Mutating a Minibinder Against Ribosomal Protein uS4

We begin with a helical minibinder of 86 residues that rests two of its helices against small ribosomal subunit protein uS4. Every structure and binding outcome here is a computed prediction, with no measurement behind it.

Target sequence: MGDPKKPKKKYKGPRHPWQKQRLEEERELRQLYGYKNKKELWKMESILRRYRAQARRLIGARTKEAEKEKKQLLDSLYRLGFLEKDAKLDDVLSLTIKDIMERRLQTMLFRKKLANSIKHARQLITHGHVIVGEKVITSPSFLVPRAMENKIRVRKVGG

Starting binder: DYGPFFDMFNLAMQLMMAADDDGDDDDDFDEILDEILEIAEEADDSGAAEALESIAEQLIEAAENQDFSSFMSILDEILDIYEKAQ

Structure prediction before any mutation:
């Protein structure tokens, strides 16, 4: 029986000292947007990190390939509704989780006044009363792109 | 019929959100891939079956390679198809 066991490898990098502030922000976001699953928040943070990484790589690049990638990134973010048409790479770096949360179907129902509250919006969606284009969508977390944002409607609540 | 394209768009977004995960999200990742394959298989009688199969193949390849730029291109392709139908 050799020496005492060494500690498990738990270092994937030091934890940020502001992790408590992050938990407070998560609580605020949950109250504002009515989501239930912390995984959903972390998935959206993951995609933000990827967009930001791509923007950082492209800042200052002047090749023809880099200009094409820059246009692709900005066009895609515009089409997803996260940025405006005249946005620049610096605007990608300024994106927040709230910008993504605003594109959730649950949020858009409330913002468009098709629901009386965030909770009401969630119930309408989960009970199958919300149609996007020609399809009933039952996921409150569905991210609505610009092409579909004016195609959201609520069918009659049963009689 | 653009219903399967709405489904593919939603699954592609979910896949993009899951692709950077080194934890429990691997199970979500596999579930999303299975749904993508089901949509492509169920579309064999529609006029859109070739496009849905191509999108499914591209999504699976992008997921295996963790290629974020490919995901963006695939989303743009789906939106192009939707916008042409307007």
């Amino acid at each position: 029986m050799g020496d005492p066991k060494k500690p498990k490898k738990k270092y994937k990098g030091p934890r940020h000292p502001w992790q408590k502030q992050r938990l407070e922000e998560e609580r605020e976001l949950r109250q504002l947007y009515g989501y239930k699953n912390k995984k959903e928040l972390w998935k959206m943070e993951s995609i933000l990190r990827r967009y930001r990484a791509q923007a950082r790589r492209l800042i200052g690049a002047r090749t023809k390939e880099a200009e094409k990638e820059k246009k692709q990134l900005l066009d895609s973010l515009y089409r997803l509704g996260f940025l405006e048409k005249d946005a620049k790479l610096d605007d990608v770096l300024s994106l927040t989780i709230k910008d993504i949360m605003e594109r959730r179907l649950q949020t858009m129902l409330f913002r468009k006044k098709l629901a009386n509250s965030i909770k009401h919006a969630r119930q309408l969606i989960t009970h199958g009363h919300v149609i996007v284009g020609e399809k009933v969508i039952t996921s409150p977390s569905f991210l609505v792109p610009r092409a579909m944002e004016n195609k959201i409607r609520v069918r009659k609540v049963g009689g | 019929d653009y219903g399967p394209f709405f489904d593919m768009f939603n699954l592609a977004m979910q896949l993009m959100m899951a692709a950077d995960d080194d934890g429990d999200d691997d199970d979500d990742f596999d579930e999303i891939l299975d749904e993508i394959l089901e949509i492509a298989e169920e579309a064999d009688d529609s006029g859109a079956a070739e496009a849905l199969e191509s999108i499914a193949e591209q999504l699976i390849e992008a997921a295996e390679n963790q290629d974020f730029s490919s995901f963006m291109s695939i989303l743009d392709e789906i939106l192009d198809i939707y916008e042409k139908a307007q």

On binder helix 1, F6 and F9 lie against a largely nonpolar patch that includes target V132, F142, P145 and M148, while binder M16 and M17 meet target I47. On helix 4, binder F68 and M72 sit around target Y51 and Q54, and binder D76, D80 and E83 form salt bridges with target R79. Each variant mutates the binder and is compared with the baseline, the best design so far.

Q: Predict the direction in which F6L with D24E shifts affinity for the target.

A: Upward; predicted affinity rises, and both mutations enter the baseline. Leucine keeps the ring's contacts with target V132 and M148 and trades target K135 for I137 and F142, so it may fit this nonpolar patch better. Binder position 24, in a loop, holds no lasting contact either way, and nearby D20 and D25 lose polar links. Leucine is the likelier cause, though it is not tested alone.

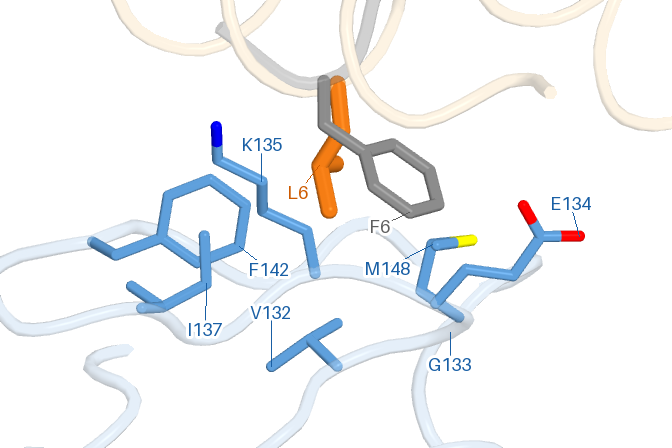
F6L beside target V132, K135, I137, F142 and M148, with the old side chain gray, the new one orange and target residues blue. Dashes in these pictures mark polar contacts in a single prediction; the description keeps to bonds found in a majority of the models.

Q: What is the expected affinity change for the F9Y, D28N and D80E variant?

A: None to speak of, so the baseline stands. Tyrosine preserves the packing against target L80, F142 and P145 and adds a hydrogen bond to the backbone of target L143. The other mutations give up salt bridges to target K39 and R79. Gains and losses may cancel, or each may matter little.

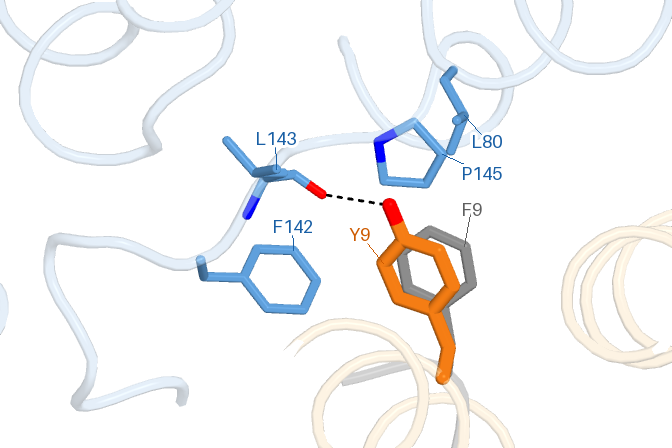
F9Y among target L80, F142, L143 and P145.

Q: Is the F9K and Q86P variant predicted to be a poorer binder than the baseline?

A: Yes, far poorer in the prediction, and it is dropped. No reliable bound arrangement emerges, so we cannot read new contacts. Burying a charged lysine where binder F9 meets nonpolar surface is plausibly costly, but proline also replaces a glutamine that hydrogen-bonds to target K151.

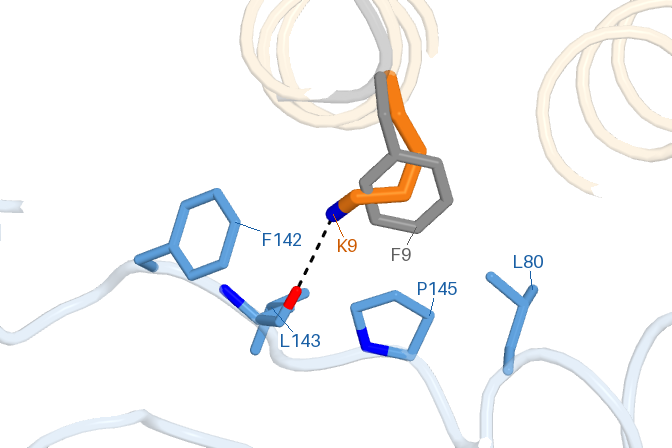
F9K with target L80, F142, L143 and P145.

Q: What verdict would you give D76N for binding the target?

A: Neutral; modelled binding is flat, and aspartate stays. The uncharged amide still touches target S76 but loses the hydrogen bond to it and the salt bridge to target R79. On this baseline, those links appear dispensable.

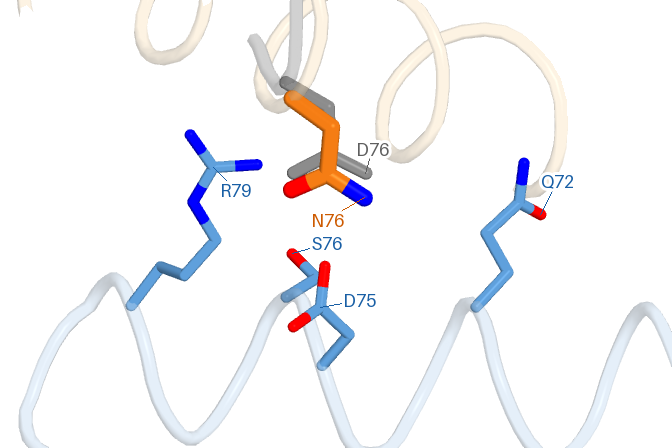
D76N near target Q72, D75, S76 and R79.

Q: Which way do you predict A18M shifts affinity?

A: Upward; computed affinity rises, and M18 is carried forward. Alanine has no persistent partner, and the longer methionine only grazes target S46 and R50. Further along helix 1, binder M13 settles onto target L80. The benefit may be indirect, since methionine's own contacts hardly explain it.

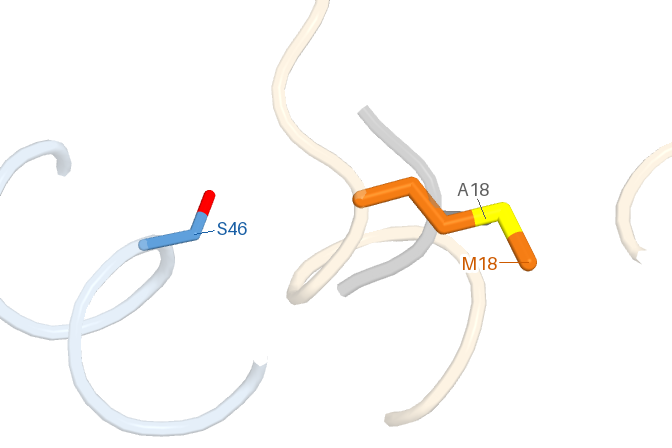
A18M near target S46.

Q: What affinity change do you expect from F29Y with S69L?

A: A predicted increase, and both join the baseline. On helix 4, serine's hydrogen bond to target Q54 gives way to leucine packing against the same residue. Even a polar side chain has methylene groups to cover, which may explain the gain. Binder position 29, on helix 2, stays off the interface, though its contribution cannot be excluded.

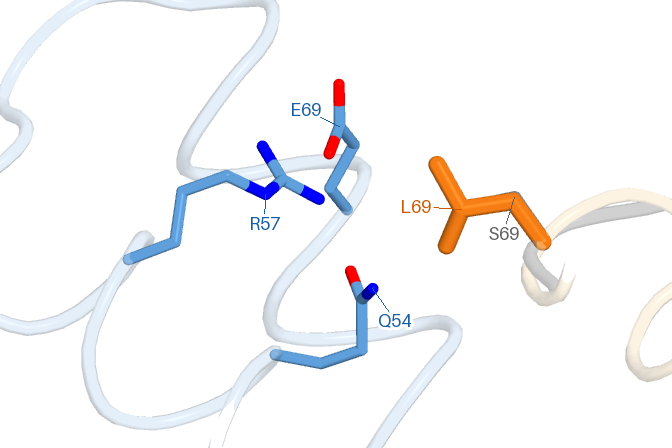
S69L beside target Q54, R57 and E69.

Q: Is the Y82L variant expected to bind more poorly than the baseline?

A: No, it is predicted to bind better, and it becomes the baseline. Near the end of helix 4, tyrosine leans on target M148, whereas leucine has no lasting target contact. Meanwhile binder L75 gains target L80, and binder E83 leaves target A147. Perhaps the smaller side chain lets the helix seat differently.

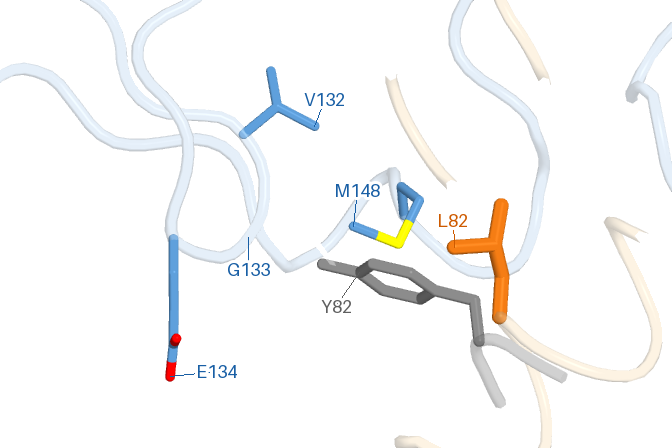
Y82L with target V132, G133, E134 and M148.

Q: What is your verdict on M18Y with F68N?

A: Unfavourable; predicted binding goes down, and neither is kept. Binder F68 spans target I47, R50, Y51 and Q54, but asparagine holds only R50, albeit with a hydrogen bond. Binder Y18 rests more firmly on target K43 than methionine does. Losing the broad ring at position 68 probably outweighs these gains, although the mutations are not separated.

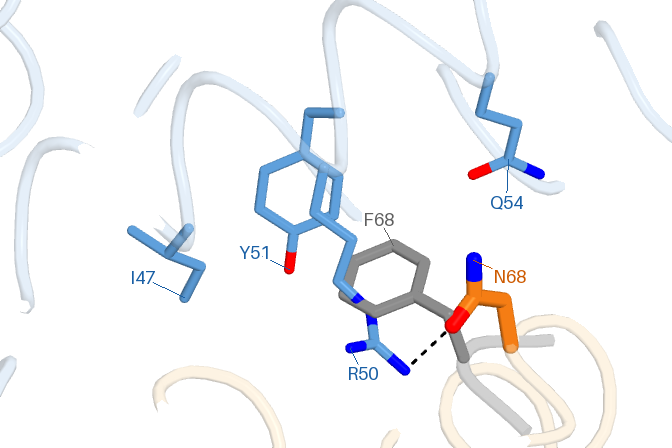
F68N among target I47, R50, Y51 and Q54.

Q: Predict the direction in which D26E with D80R moves affinity.

A: Downward; computed affinity drops, and the baseline holds. Binder position 26 has no steady partner in either form. At binder position 80, a salt bridge with target R79 becomes two positive charges close together, making repulsion the natural suspect.

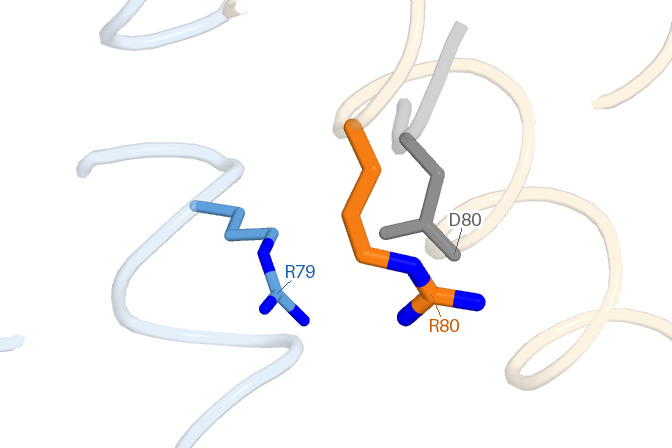
D80R next to target R79.

Q: What is the expected affinity change for L69I with E83K?

A: A predicted decrease, so both are set aside. Isoleucine, branched close to the backbone, only brushes target Q54, where leucine packs. Lysine removes the salt bridge from binder position 83 to target R79. Either loss could be responsible.

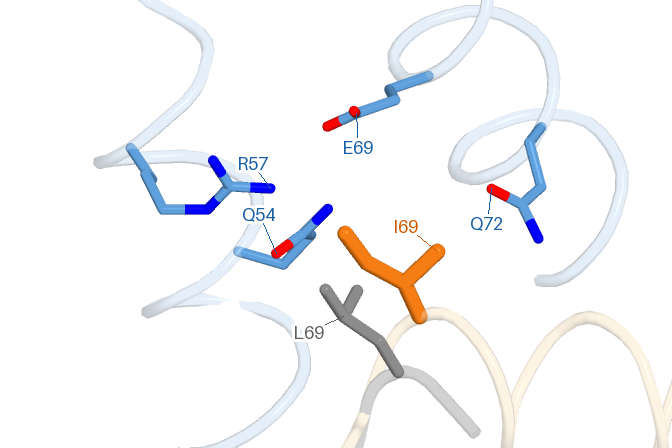
L69I near target Q54, R57, E69 and Q72.

Q: Is the M13K and D80E variant a poorer predicted binder than the baseline?

A: Yes, its predicted binding is much weaker, and it is discarded. The binder cannot be placed with confidence. In the baseline, binder M13 lightly touches target I47, L80 and L143, unwelcoming company for a charge. Binder D80 pairs with target R79, but D80E appears in an earlier neutral variant, so suspicion falls mainly on lysine.

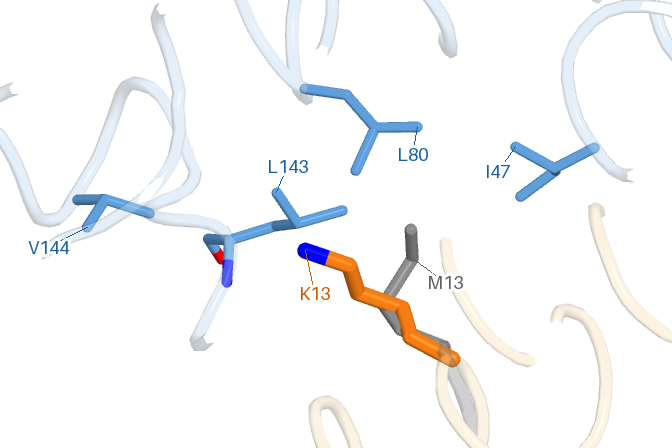
M13K laid onto the earlier design's pose, with target I47, L80, L143 and V144.

Q: What verdict would you give D76N on the present baseline?

A: Unfavourable; modelled binding falls, and D76 remains. Asparagine keeps a backbone hydrogen bond with target R79 but again loses the salt bridge, along with the hydrogen bond to target S76. Binder F68 also slips off target I47. Since the same mutation is neutral earlier, its cost seems to depend on the surrounding design.

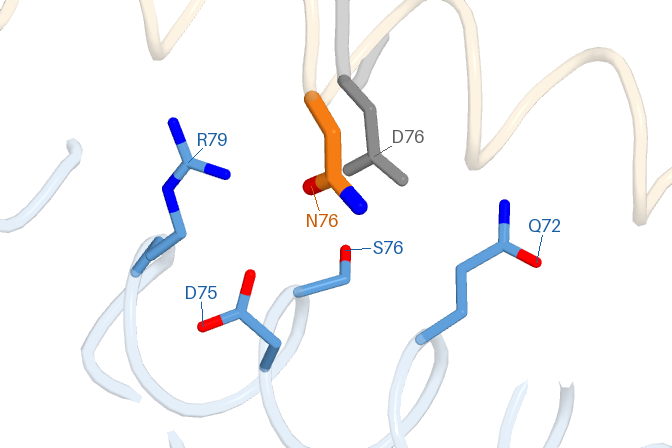
D76N with target Q72, D75, S76 and R79.

Q: In which direction do you predict F68Y with L69T shifts affinity?

A: Sharply downward in the prediction, and neither is retained. Tyrosine keeps target R50 but loses I47, Y51 and Q54, while threonine gives up leucine's hold on target Q54. The site may have no room for an added hydroxyl, or weakening two neighbours together may loosen this end of helix 4.

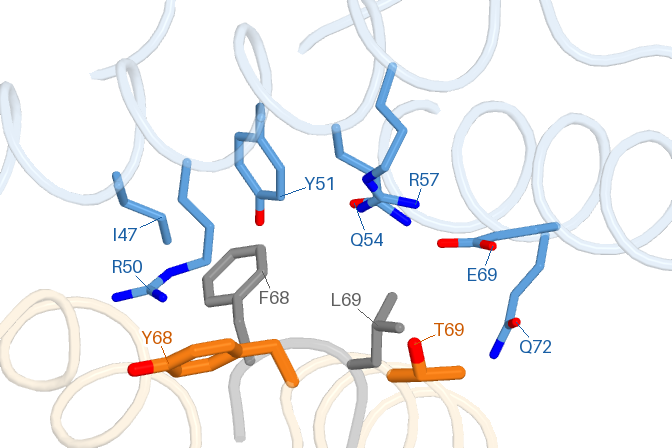
F68Y and L69T with target I47, R50, Y51, Q54, R57, E69 and Q72.

Q: What change in affinity is expected for F9M with E24L?

A: A computed decrease, leaving the baseline as it is. Methionine reaches target F142 and P145 but misses L80, which both phenylalanine and tyrosine cover. Binder position 24 merely skims the target before and after. This suggests that binder position 9 needs a ring's breadth as well as nonpolar character.

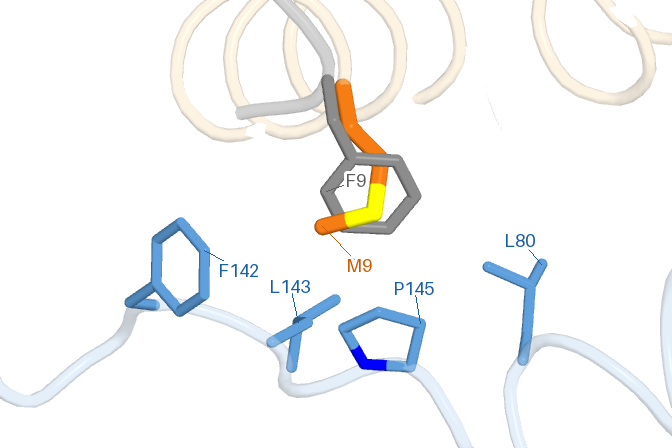
F9M beside target L80, F142, L143 and P145.

Q: Is the M16A and D21Y variant expected to be a poorer binder than the baseline?

A: No, it is predicted to be equivalent, and the baseline is unchanged. Alanine retains only a faint touch of methionine's contact with target I47. In the loop, tyrosine gives up aspartate's salt bridge to target R50 and just grazes target K39. Neither original contact seems essential.

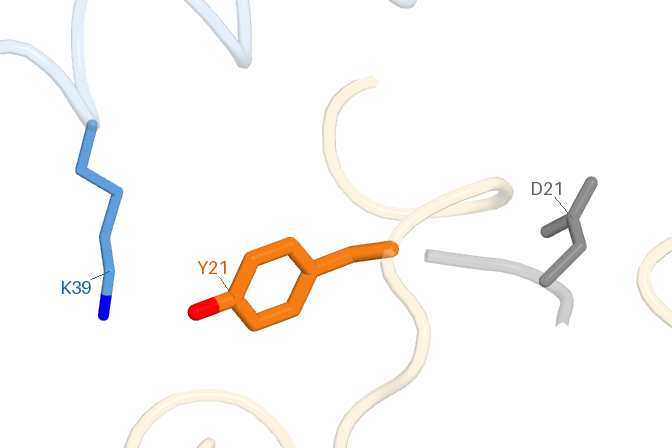
D21Y near target K39, with the old binder laid onto the new pose.

Q: What verdict would you give A19V, D21G and D25F together?

A: Favourable; predicted binding goes up, and all three are adopted. Binder F25 lies against target K39 and K43, whose long carbon chains can support a ring, while the aspartate it replaces has no steady partner. Valine, like alanine, makes only glancing contact. Glycine surrenders the salt bridge to target R50, but binder D20 takes it up. Binder Q14 also hydrogen-bonds to target K43, and binder E24 meets target W42. The loop appears to rearrange, and no single mutation can claim the gain.

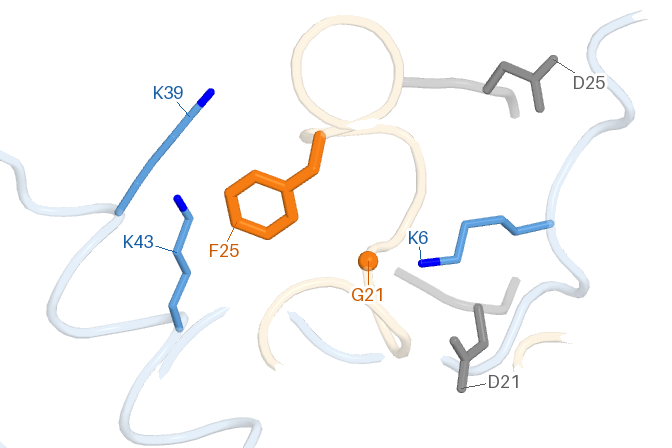
D25F and D21G near target K6, K39 and K43, with the old binder laid onto the new pose.

Q: Predict the direction in which F25H shifts affinity.

A: Neither direction; computed affinity is about the same, and F25 stays. The more polar histidine lets go of target K39 and K43, and the contacts just gained by binder Q14, D20 and E24 vanish too. Those contacts therefore do not by themselves explain the preceding improvement.

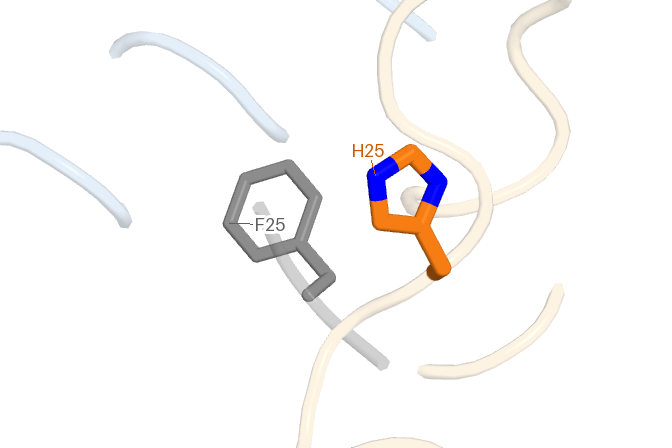
F25H with the old binder laid onto the new pose and no target residue close enough to draw.

The best design overall carries F6L, A18M, A19V, D21G, D24E, D25F, F29Y, S69L and Y82L. It is predicted to bind far better than the start, with a confidently modelled interface.

Final binder: DYGPFLDMFNLAMQLMMMVDGDGEFDDDYDEILDEILEIAEEADDSGAAEALESIAEQLIEAAENQDFLSFMSILDEILDILEKAQ

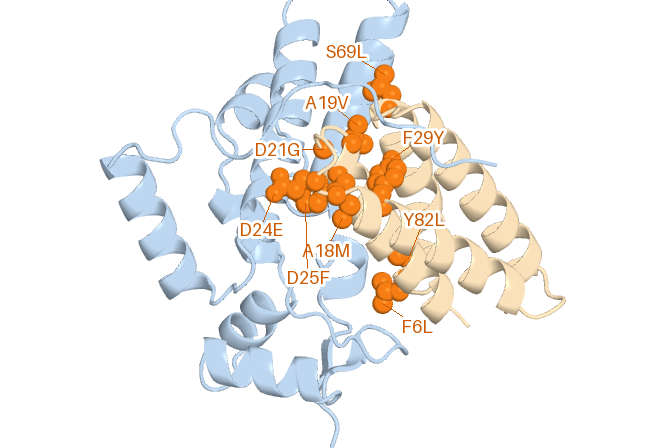
The whole final complex, with the target pale blue, the binder pale orange and side chains that differ from the start as orange spheres.

For this target, the predictions favour nonpolar packing from binder helices 1 and 4. That means leucine at 6, an aromatic ring at 9 and methionine at 13 for the surface around target V132, F142 and L80. It also means phenylalanine at 68 against target I47 and Y51, with leucine beside it at 69. Most of these preferences are inferred from combined mutations. Methionine at 18 and leucine at 82 each help alone, though direct contacts say little about why.

The predictions also favour acids at binder positions 76, 80 and 83 around target R79, while the loop after helix 1 accepts varied side chains. They argue against positive charge facing that arginine, lysine at binder position 9 or 13, and polar replacements for binder F68, even one as similar as tyrosine.